The target is a DUF3168 domain-containing protein.

Target sequence: MIEIHLNTRLAPLVDGRLYPGVAPEGAAKPYLVYTVVSQPQSFTLSGPDGGGDANVQVTCWSDDHVEALQTAQALLEEATRSGAEGFGCAGAQRVPDDHDAGLYGIGWEFTLTPLE

Starting minibinder sequence: QKKKKKNEKEKNEIIYKFYKKQIIEDKKQIKKNALELKILKFLIKIAKNNGDDSEEILKKLKRKYRYFKRKYKRTIKSYFFDMKIAIKIAKKQ

Structure prediction before any mutation:
């Protein structure tokens, strides 16, 4: 399951504060929120290895702008690291920043290929 | 205090460098998305012209087109946002 590998690889970046979909109220900063995004299974034109790829949006949130950026950079570096366990990264696409309720949200949509 | 002023300058440098790098990546992604949309638009046209009434093929192509169109619009938003932040920080220097 991609969620297990996301937790194993990404939760250490934020001291375990990785949340599916929405963070708990009052969550300590920084934290990561992820959403597994559905996409058409068959990219017949591009020919990805069709049974495995997942699109995952991961956003880093913090009330300090520099902290959000640095955490987001660490997220990108870990998610795209060569030879890492659980999944490979076929792409990372920036999502628009979201500055909401005094928080800075910075993230990517990753195209992840499960390994093994 | 002088330590606070030095720290704020360092913070602004970190922010500026991040968004400058992102602007470069945003431009690359915009070109990539535009090309993908162009190819999909062409393939949809071919499918219609060949009398490929297989609605499954046409539906798949149109779904893929909508997906990449959303990605394209999101990257353009990121580009303009990144530019706005970088300019704002540059004016503070």
């Amino acid at each position: 399951m991609i969620e297990i590998h996301l937790n194993t690889r990404l939760a250490p970046l934020v001291d375990g504060r990785l949340y599916p979909g929405v963070a708990p109220e009052g969550a300590a900063k920084p934290y990561l929120v992820y959403t597994v995004v559905s996409q058409p299974q068959s990219f017949t034109l591009s020919g990805p290895d069709g049974g495995g790829d997942a699109n995952v949006q991961v956003t880093c949130w913090s009330d300090d702008h520099v902290e959000a950026l640095q955490t987001a950079q660490a997220l990108l570096e870990e998610a795209t690291r060569s030879g890492a366990e659980g999944f490979g990264c076929a792409g990372a696409q920036r999502v628009p920043d979201d500055h909401d309720a005094g928080l800075y949200g910075i993230g990517w949509e990753f195209t992840l290929t499960p390994l093994e | 205090q002088k330590k606070k002023k030095k720290n704020e300058k360092e913070k602004n440098e970190i922010i500026y460098k991040f968004y400058k790098k992102q602007i470069i990546e945003d431009k690359k992604q915009i070109k990539k998305n535009a090309l993908e949309l162009k190819i999909l638009k062409f393939l949809i046209k071919i499918a219609k012209n060949n009398g490929d009434d297989s609605e499954e093929i046409l539906k798949k192509l149109k779904r893929k087109y909508r997906y990449f169109k959303r990605k394209y619009k999101r990257t353009i938003k990121s580009y303009f946002f990144d530019m706005k932040i970088a300019i704002k920080i540059a004016k503070k220097q």

All structures and effects here come from comparing computed models, not from measurement.

The first mutant is p.Leu40Ile/p.Phe81Arg. Binder Leu40 has no steady target contact, while Phe81, on the binder's second helix, rests against target Asp97 and His99. With both mutations in place, the binder is predicted to underperform the baseline, here the starting design. No reliable pose emerges. Losing the ring is one possible cause, but the two mutations can't be separated.

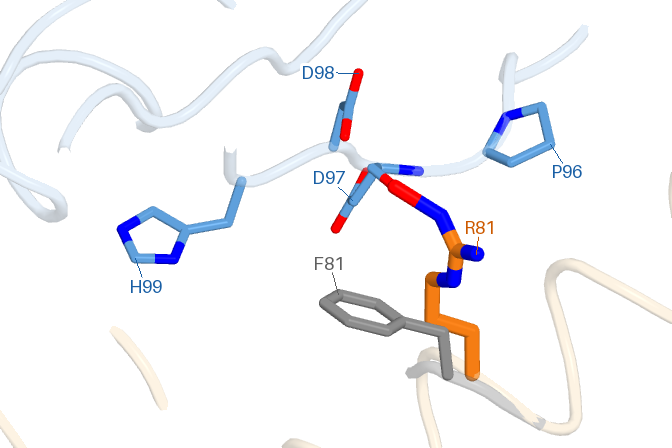
Binder p.Phe81Arg near target Asp97 and His99, with the old side chain gray, the new one orange and target residues blue. Here and below, any dashes link polar atoms that lie close in one sampled model; a bond that most other predictions lack is treated as absent in the text.

Next is p.Ile15Trp/p.Lys77Trp. Ile15, on the binder's first helix, packs against target His65, Val66 and Leu69, and Lys77 touches target Pro96. Predicted affinity is compromised, and the model can't place the binder with confidence. Tryptophan may be too bulky for the patch Ile15 fills, though either mutation could be responsible.

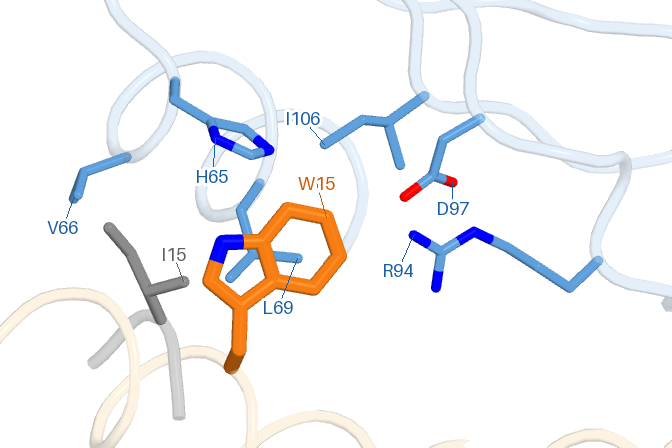
Binder p.Ile15Trp beside target His65, Val66 and Leu69.

In p.Ile14Asp/p.Phe81Leu, the binder residues replaced lie against target Val66 (Ile14) and target Asp97 and His99 (Phe81). The computed outcome against the baseline is a loss, with an uncertain pose. A carboxylate is a poor partner for valine, so I suspect Asp14, but it isn't tested alone.

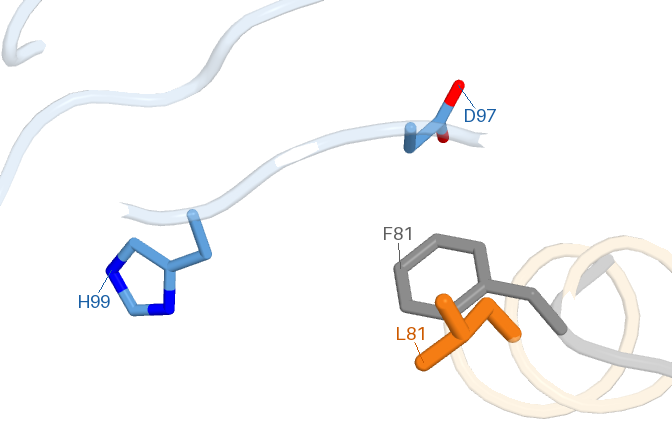
Binder p.Phe81Leu next to target Asp97 and His99.

Now take p.Lys60Tyr/p.Ser78Ala. Binder Lys60 makes no lasting contact, and Ser78 hydrogen bonds to the backbone of target Val95. Bearing these substitutions, the binder is predicted to bind more strongly, so this becomes the baseline. Ala78 packs against target Pro96, while Tyr60 still has no steady partner. Alanine favors helices and may suit this nonpolar loop better than a hydroxyl does, although the credit belongs to the pair.

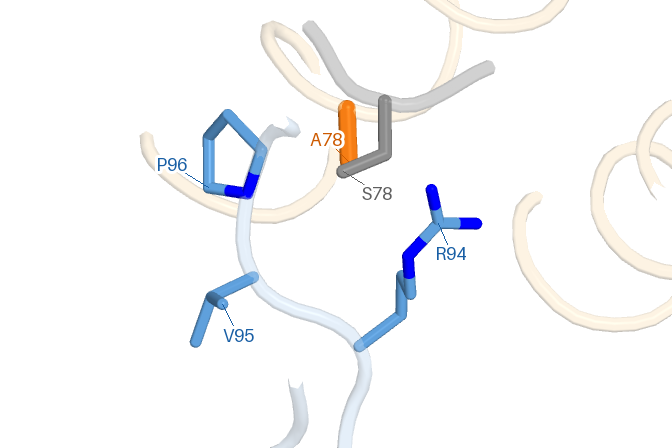
Binder p.Ser78Ala beside target Arg94, Val95 and Pro96.

The mutant p.Tyr19His/p.Ile39Met changes two positions on the binder's first helix. Tyr19 hydrogen bonds to target His65 and Asp97 and packs against both, as well as Leu69; Ile39 has no regular contact. In the model, this binder falls far short of the baseline and has no dependable pose. Histidine is probably too short to bridge the target's helix and loop as tyrosine does, though Met39 may contribute.

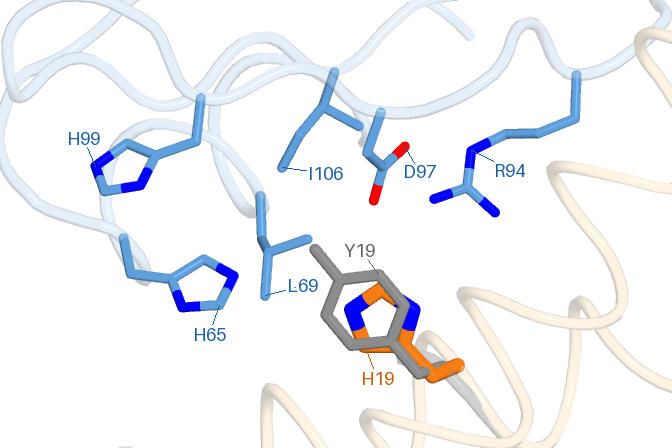
Binder p.Tyr19His among target His65, Leu69 and Asp97.

With p.Phe68Tyr/p.Arg74Tyr, binder Phe68 starts without a steady contact, whereas Arg74 hydrogen bonds to target Gln57, packs against Val95 and forms a salt bridge with Glu109. Predicted affinity is essentially unaltered, and the baseline stays. Tyr74 keeps the Gln57 bond and touches Pro96, and Tyr68 finds no partner. Binder Arg70 takes over the salt bridge to target Glu109, which may offset the charge lost at 74.

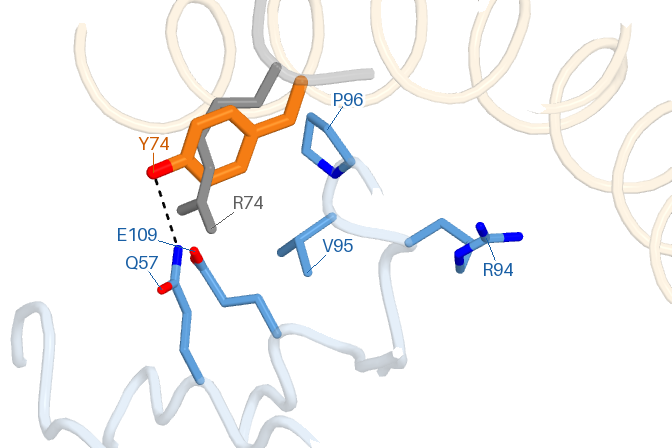
Binder p.Arg74Tyr near target Gln57, Pro96 and Glu109.

The single mutation p.Asp82Glu lengthens a binder side chain that pairs with target Arg94 and sits near the like-charged Asp97. Relative to the baseline, the predicted result is a wash, so Asp82 stays. Glu82 keeps the salt bridge and is no longer close to Asp97, but binder Tyr19 loses its packing on target His65. Either acid apparently serves Arg94.

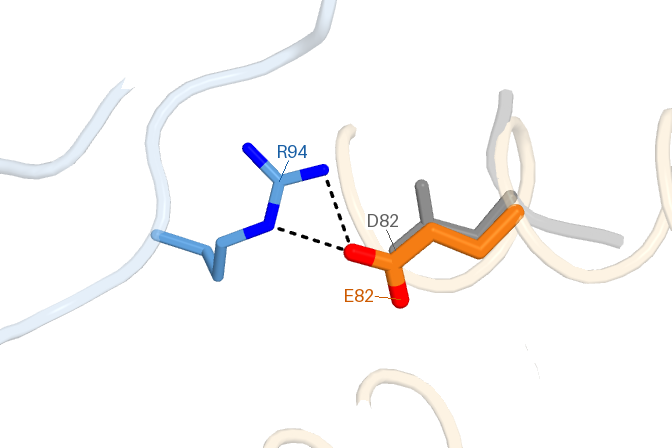
Binder p.Asp82Glu facing target Arg94.

Then comes p.Glu36Ile, at a first-helix position with no consistent target contact. Carrying it, the binder is expected to bind less strongly. Ile36 makes no steady contact either, while binder Tyr19 and Gln29 lose their packing against target His65 and Gln93, respectively. The effect looks indirect, and the contacts don't reveal its cause.

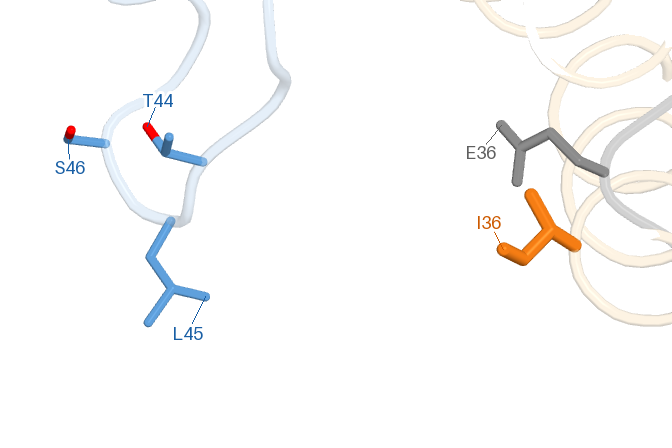
Binder p.Glu36Ile with target Thr44, Leu45 and Ser46.

The mutation p.Ile15Glu returns to the binder isoleucine that sits on target His65, Val66 and Leu69. With it in place, the modelled binder underperforms the baseline by a wide margin, and no convincing pose is found. Burying a charge against valine and leucine is likely costly. Together with the tryptophan mutant, this suggests the patch prefers a medium-sized hydrophobic residue.

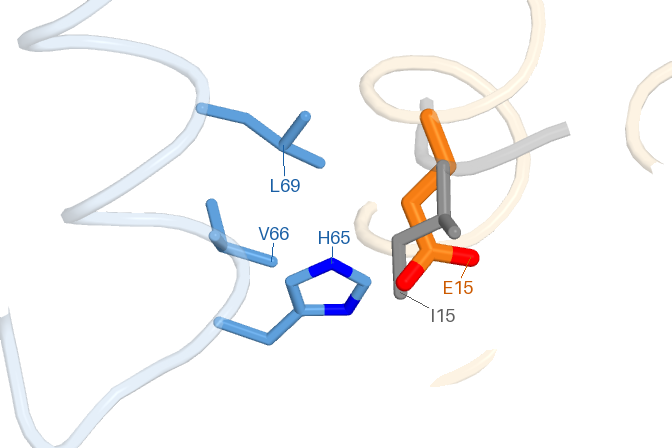
Binder p.Ile15Glu against target His65, Val66 and Leu69.

In p.Arg63His/p.Asp82Phe, binder Arg63 only grazes target Pro40, and Asp82 holds the salt bridge to target Arg94. Predicted affinity is severely compromised, and the binder's placement becomes unreliable. Since glutamate is tolerated at 82, removing the negative charge is a plausible cause, but His63 can't be excluded.

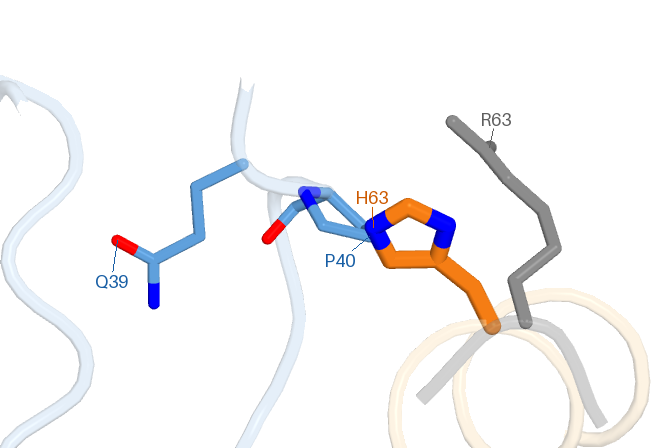
Binder p.Arg63His near target Gln39 and Pro40, with the mutant laid onto the baseline's pose.

Next, p.Tyr67Asn replaces a binder tyrosine that hydrogen bonds to Asn55 and Glu109 on the target's strands. The computed outcome is a gain, and this mutant becomes the baseline. Asn67 itself only brushes target Ser38 and Asn55. However, binder Arg70 now forms a salt bridge with target Glu109, and binder Lys71 hydrogen bonds to target Asn55 and Thr111. Removing the large ring seems to let its neighbors reach the sheet.

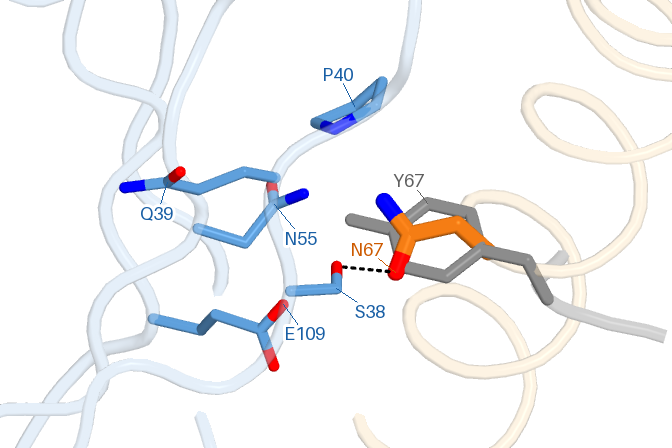
Binder p.Tyr67Asn near target Ser38, Asn55 and Glu109.

The mutant p.Arg70Asn changes the binder arginine now paired with target Glu109. This binder is predicted to hold the target less strongly than the baseline does. Asn70 has no steady contact, binder Arg74 loses target Gln57 and Val95, and binder Gln22 loses its hydrogen bond to target Arg94. Short and neutral, asparagine presumably lacks both the reach and the charge needed here.

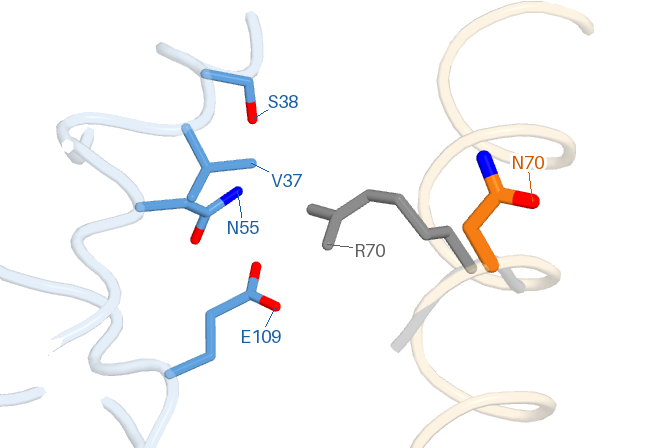
Binder p.Arg70Asn opposite target Val37 and Glu109.

Now consider p.Lys71Leu/p.Phe81Gln. Binder Lys71 hydrogen bonds to target Asn55 and Thr111 and packs against Gln93 and Glu109; Phe81 lies on target Asp97 and His99. In the prediction, the mutant roughly matches the baseline, which is retained. Leu71 keeps the packing without those hydrogen bonds, while Gln81 touches target Pro96 and bonds to the Asp97 backbone. Gains and losses may cancel, but a ring at 81 doesn't look essential.

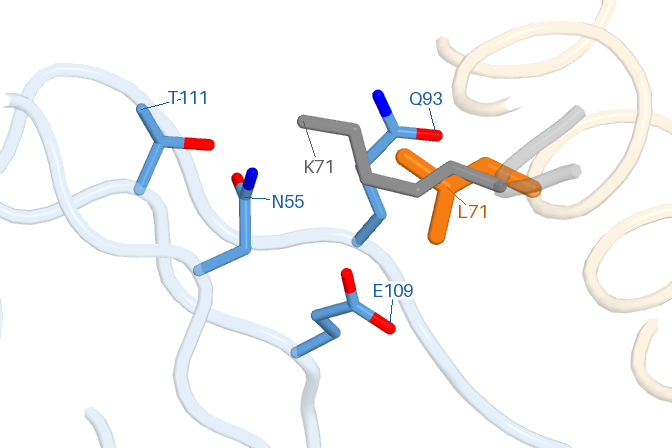
Binder p.Lys71Leu among target Asn55, Gln93, Glu109 and Thr111.

In p.Phe68Tyr/p.Arg74Lys, binder Phe68 has only glancing contact with target Gln93, and Arg74 engages target Gln57, Val95 and Glu109. Predicted affinity is improved, and both mutations enter the baseline. Lys74 preserves the Gln57 hydrogen bond and Glu109 salt bridge without the Val95 packing, and Tyr68 has no steady contact. The slimmer lysine may fit better beside binder Arg70, but the contacts offer no clear explanation and neither mutation is isolated.

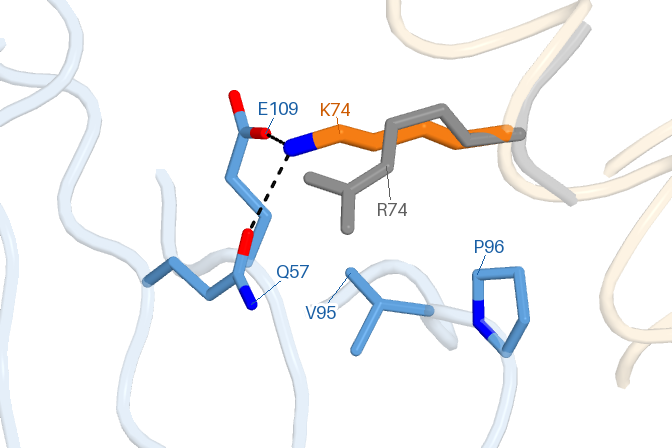
Binder p.Arg74Lys near target Gln57, Val95 and Glu109.

With p.Arg70Tyr, the binder residue replaced packs against target Val37 and forms a salt bridge with Glu109. Against the baseline, the modelled outcome is a loss. Tyr70 makes only marginal contact with Glu109. As both asparagine and tyrosine fall short, size alone seems insufficient, and a long, positively charged side chain is probably what counts.

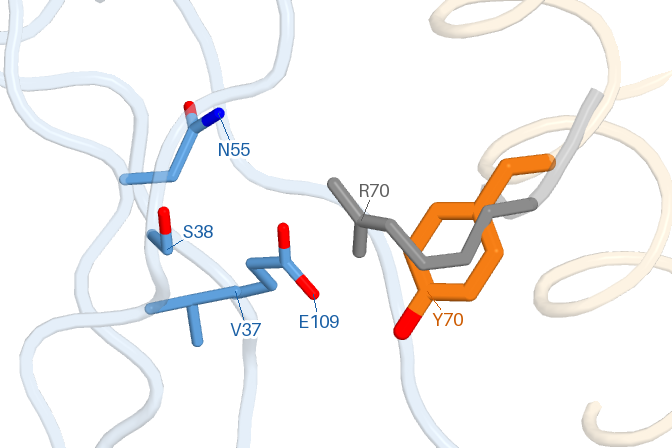
Binder p.Arg70Tyr opposite target Val37 and Glu109.

The mutation p.Lys74Gln alters the binder lysine that hydrogen bonds to target Gln57 and pairs with Glu109. Bearing it, the binder is predicted to bind more strongly, making it the new baseline. Gln74 hydrogen bonds to both residues and packs against target Val95, although binder Gln22 loses its bond to target Arg94. With binder Arg70 already serving Glu109, a second positive charge may be worth less than a well-fitting amide. Every residue tried at 74 reaches Gln57.

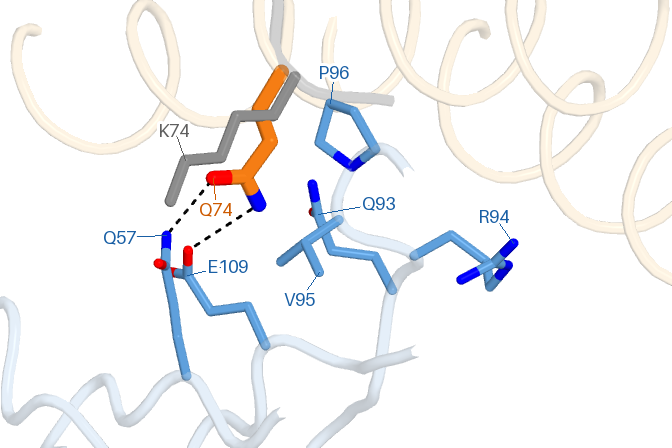
Binder p.Lys74Gln among target Gln57, Val95 and Glu109.

Then there is p.Phe18Tyr, which adds a hydroxyl to a first-helix binder ring packed against target Leu69 and Ile106. With it in place, the binder is computed to fall far below the baseline. Tyr18 keeps Leu69 but loses Ile106. Elsewhere, new hydrogen bonds form to target Arg94 and Gln93, while binder Lys71 loses its backbone bond with Gln93 and Gln74 leaves target Val95. The hydrophobic site likely can't accommodate the hydroxyl without shifting the binder.

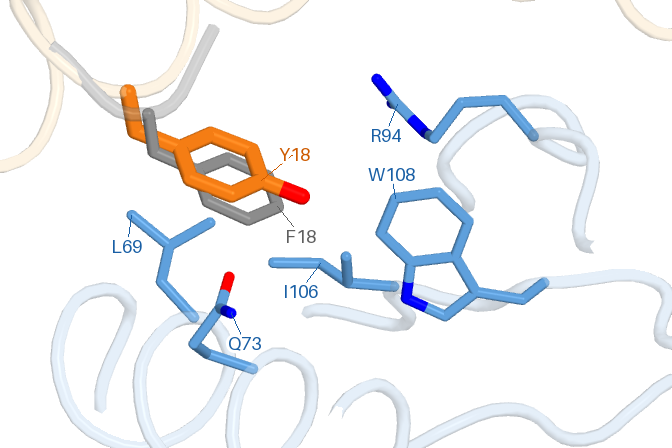
Binder p.Phe18Tyr near target Leu69, Ile106 and Trp108.

The mutant p.Lys3Thr/p.Phe18Tyr combines that mutation, at the ring touching target Leu69 and Ile106, with one at binder Lys3, which has no steady contact. Predicted affinity is badly compromised, and the baseline stands. Tyr18 again loses Ile106, and Thr3 finds no partner. A new salt bridge from binder Asp26 to target Arg94 doesn't rescue it. Given the single mutant, Tyr18 is the likely cause.

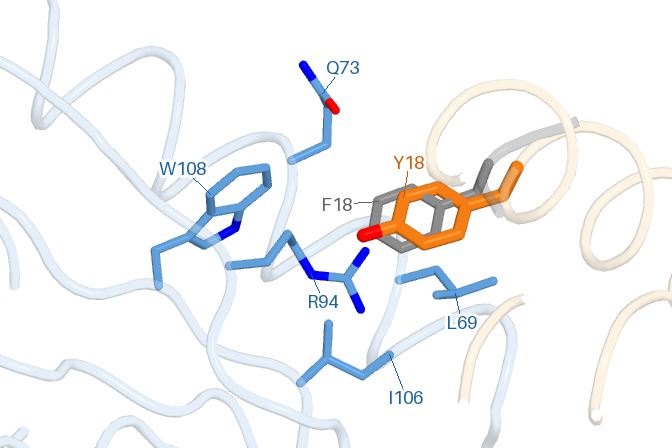
Binder p.Phe18Tyr from the double mutant, near target Leu69, Ile106 and Trp108.

The best design overall is p.Lys60Tyr/p.Tyr67Asn/p.Phe68Tyr/p.Arg74Gln/p.Ser78Ala. It is predicted to bind far better than the starting design, and its interface is modelled with confidence.

Final sequence: QKKKKKNEKEKNEIIYKFYKKQIIEDKKQIKKNALELKILKFLIKIAKNNGDDSEEILKYLKRKYRNYKRKYKQTIKAYFFDMKIAIKIAKKQ

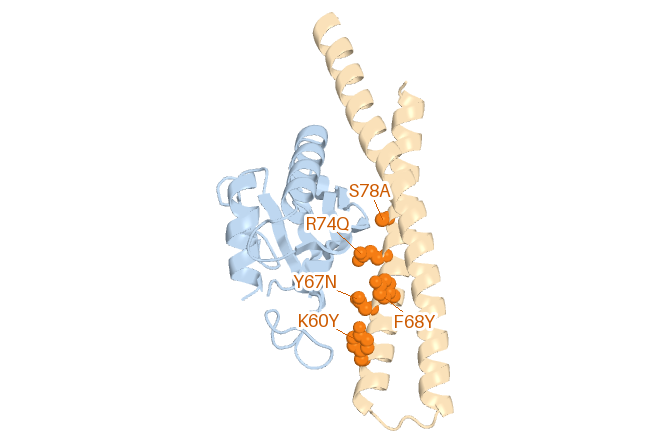
The final complex, with the target pale blue, the binder pale orange and side chains that differ from the start as orange spheres.

So what does this target want? On the binder's first helix, the predictions favor hydrophobic residues against target Val66, Leu69 and Ile106: isoleucine at 14 and 15 and phenylalanine at 18, with Tyr19 bridging target His65 and Asp97. The evidence is firmest at 15 and 18, which were mutated singly.

On the second helix, they favor polar side chains that reach the target's sheet: Arg70 for target Glu109, and Gln74 for target Gln57 and Glu109, with a smaller residue such as asparagine at 67 apparently leaving room. Binder Lys71 bonds to target Asn55 and Thr111 but may be replaceable, as may Phe81. A small alanine at 78 fits against target Val95 and Pro96, and either acid at 82 pairs with target Arg94.

The predictions argue against a negative charge at 15, a hydroxyl on the ring at 18, asparagine or tyrosine at 70, and isoleucine at 36, despite that position's lack of contacts. On weaker evidence from double mutants, they also disfavor an acid at 14, a bulky residue at 15, a shorter one at 19 and losing the acid at 82.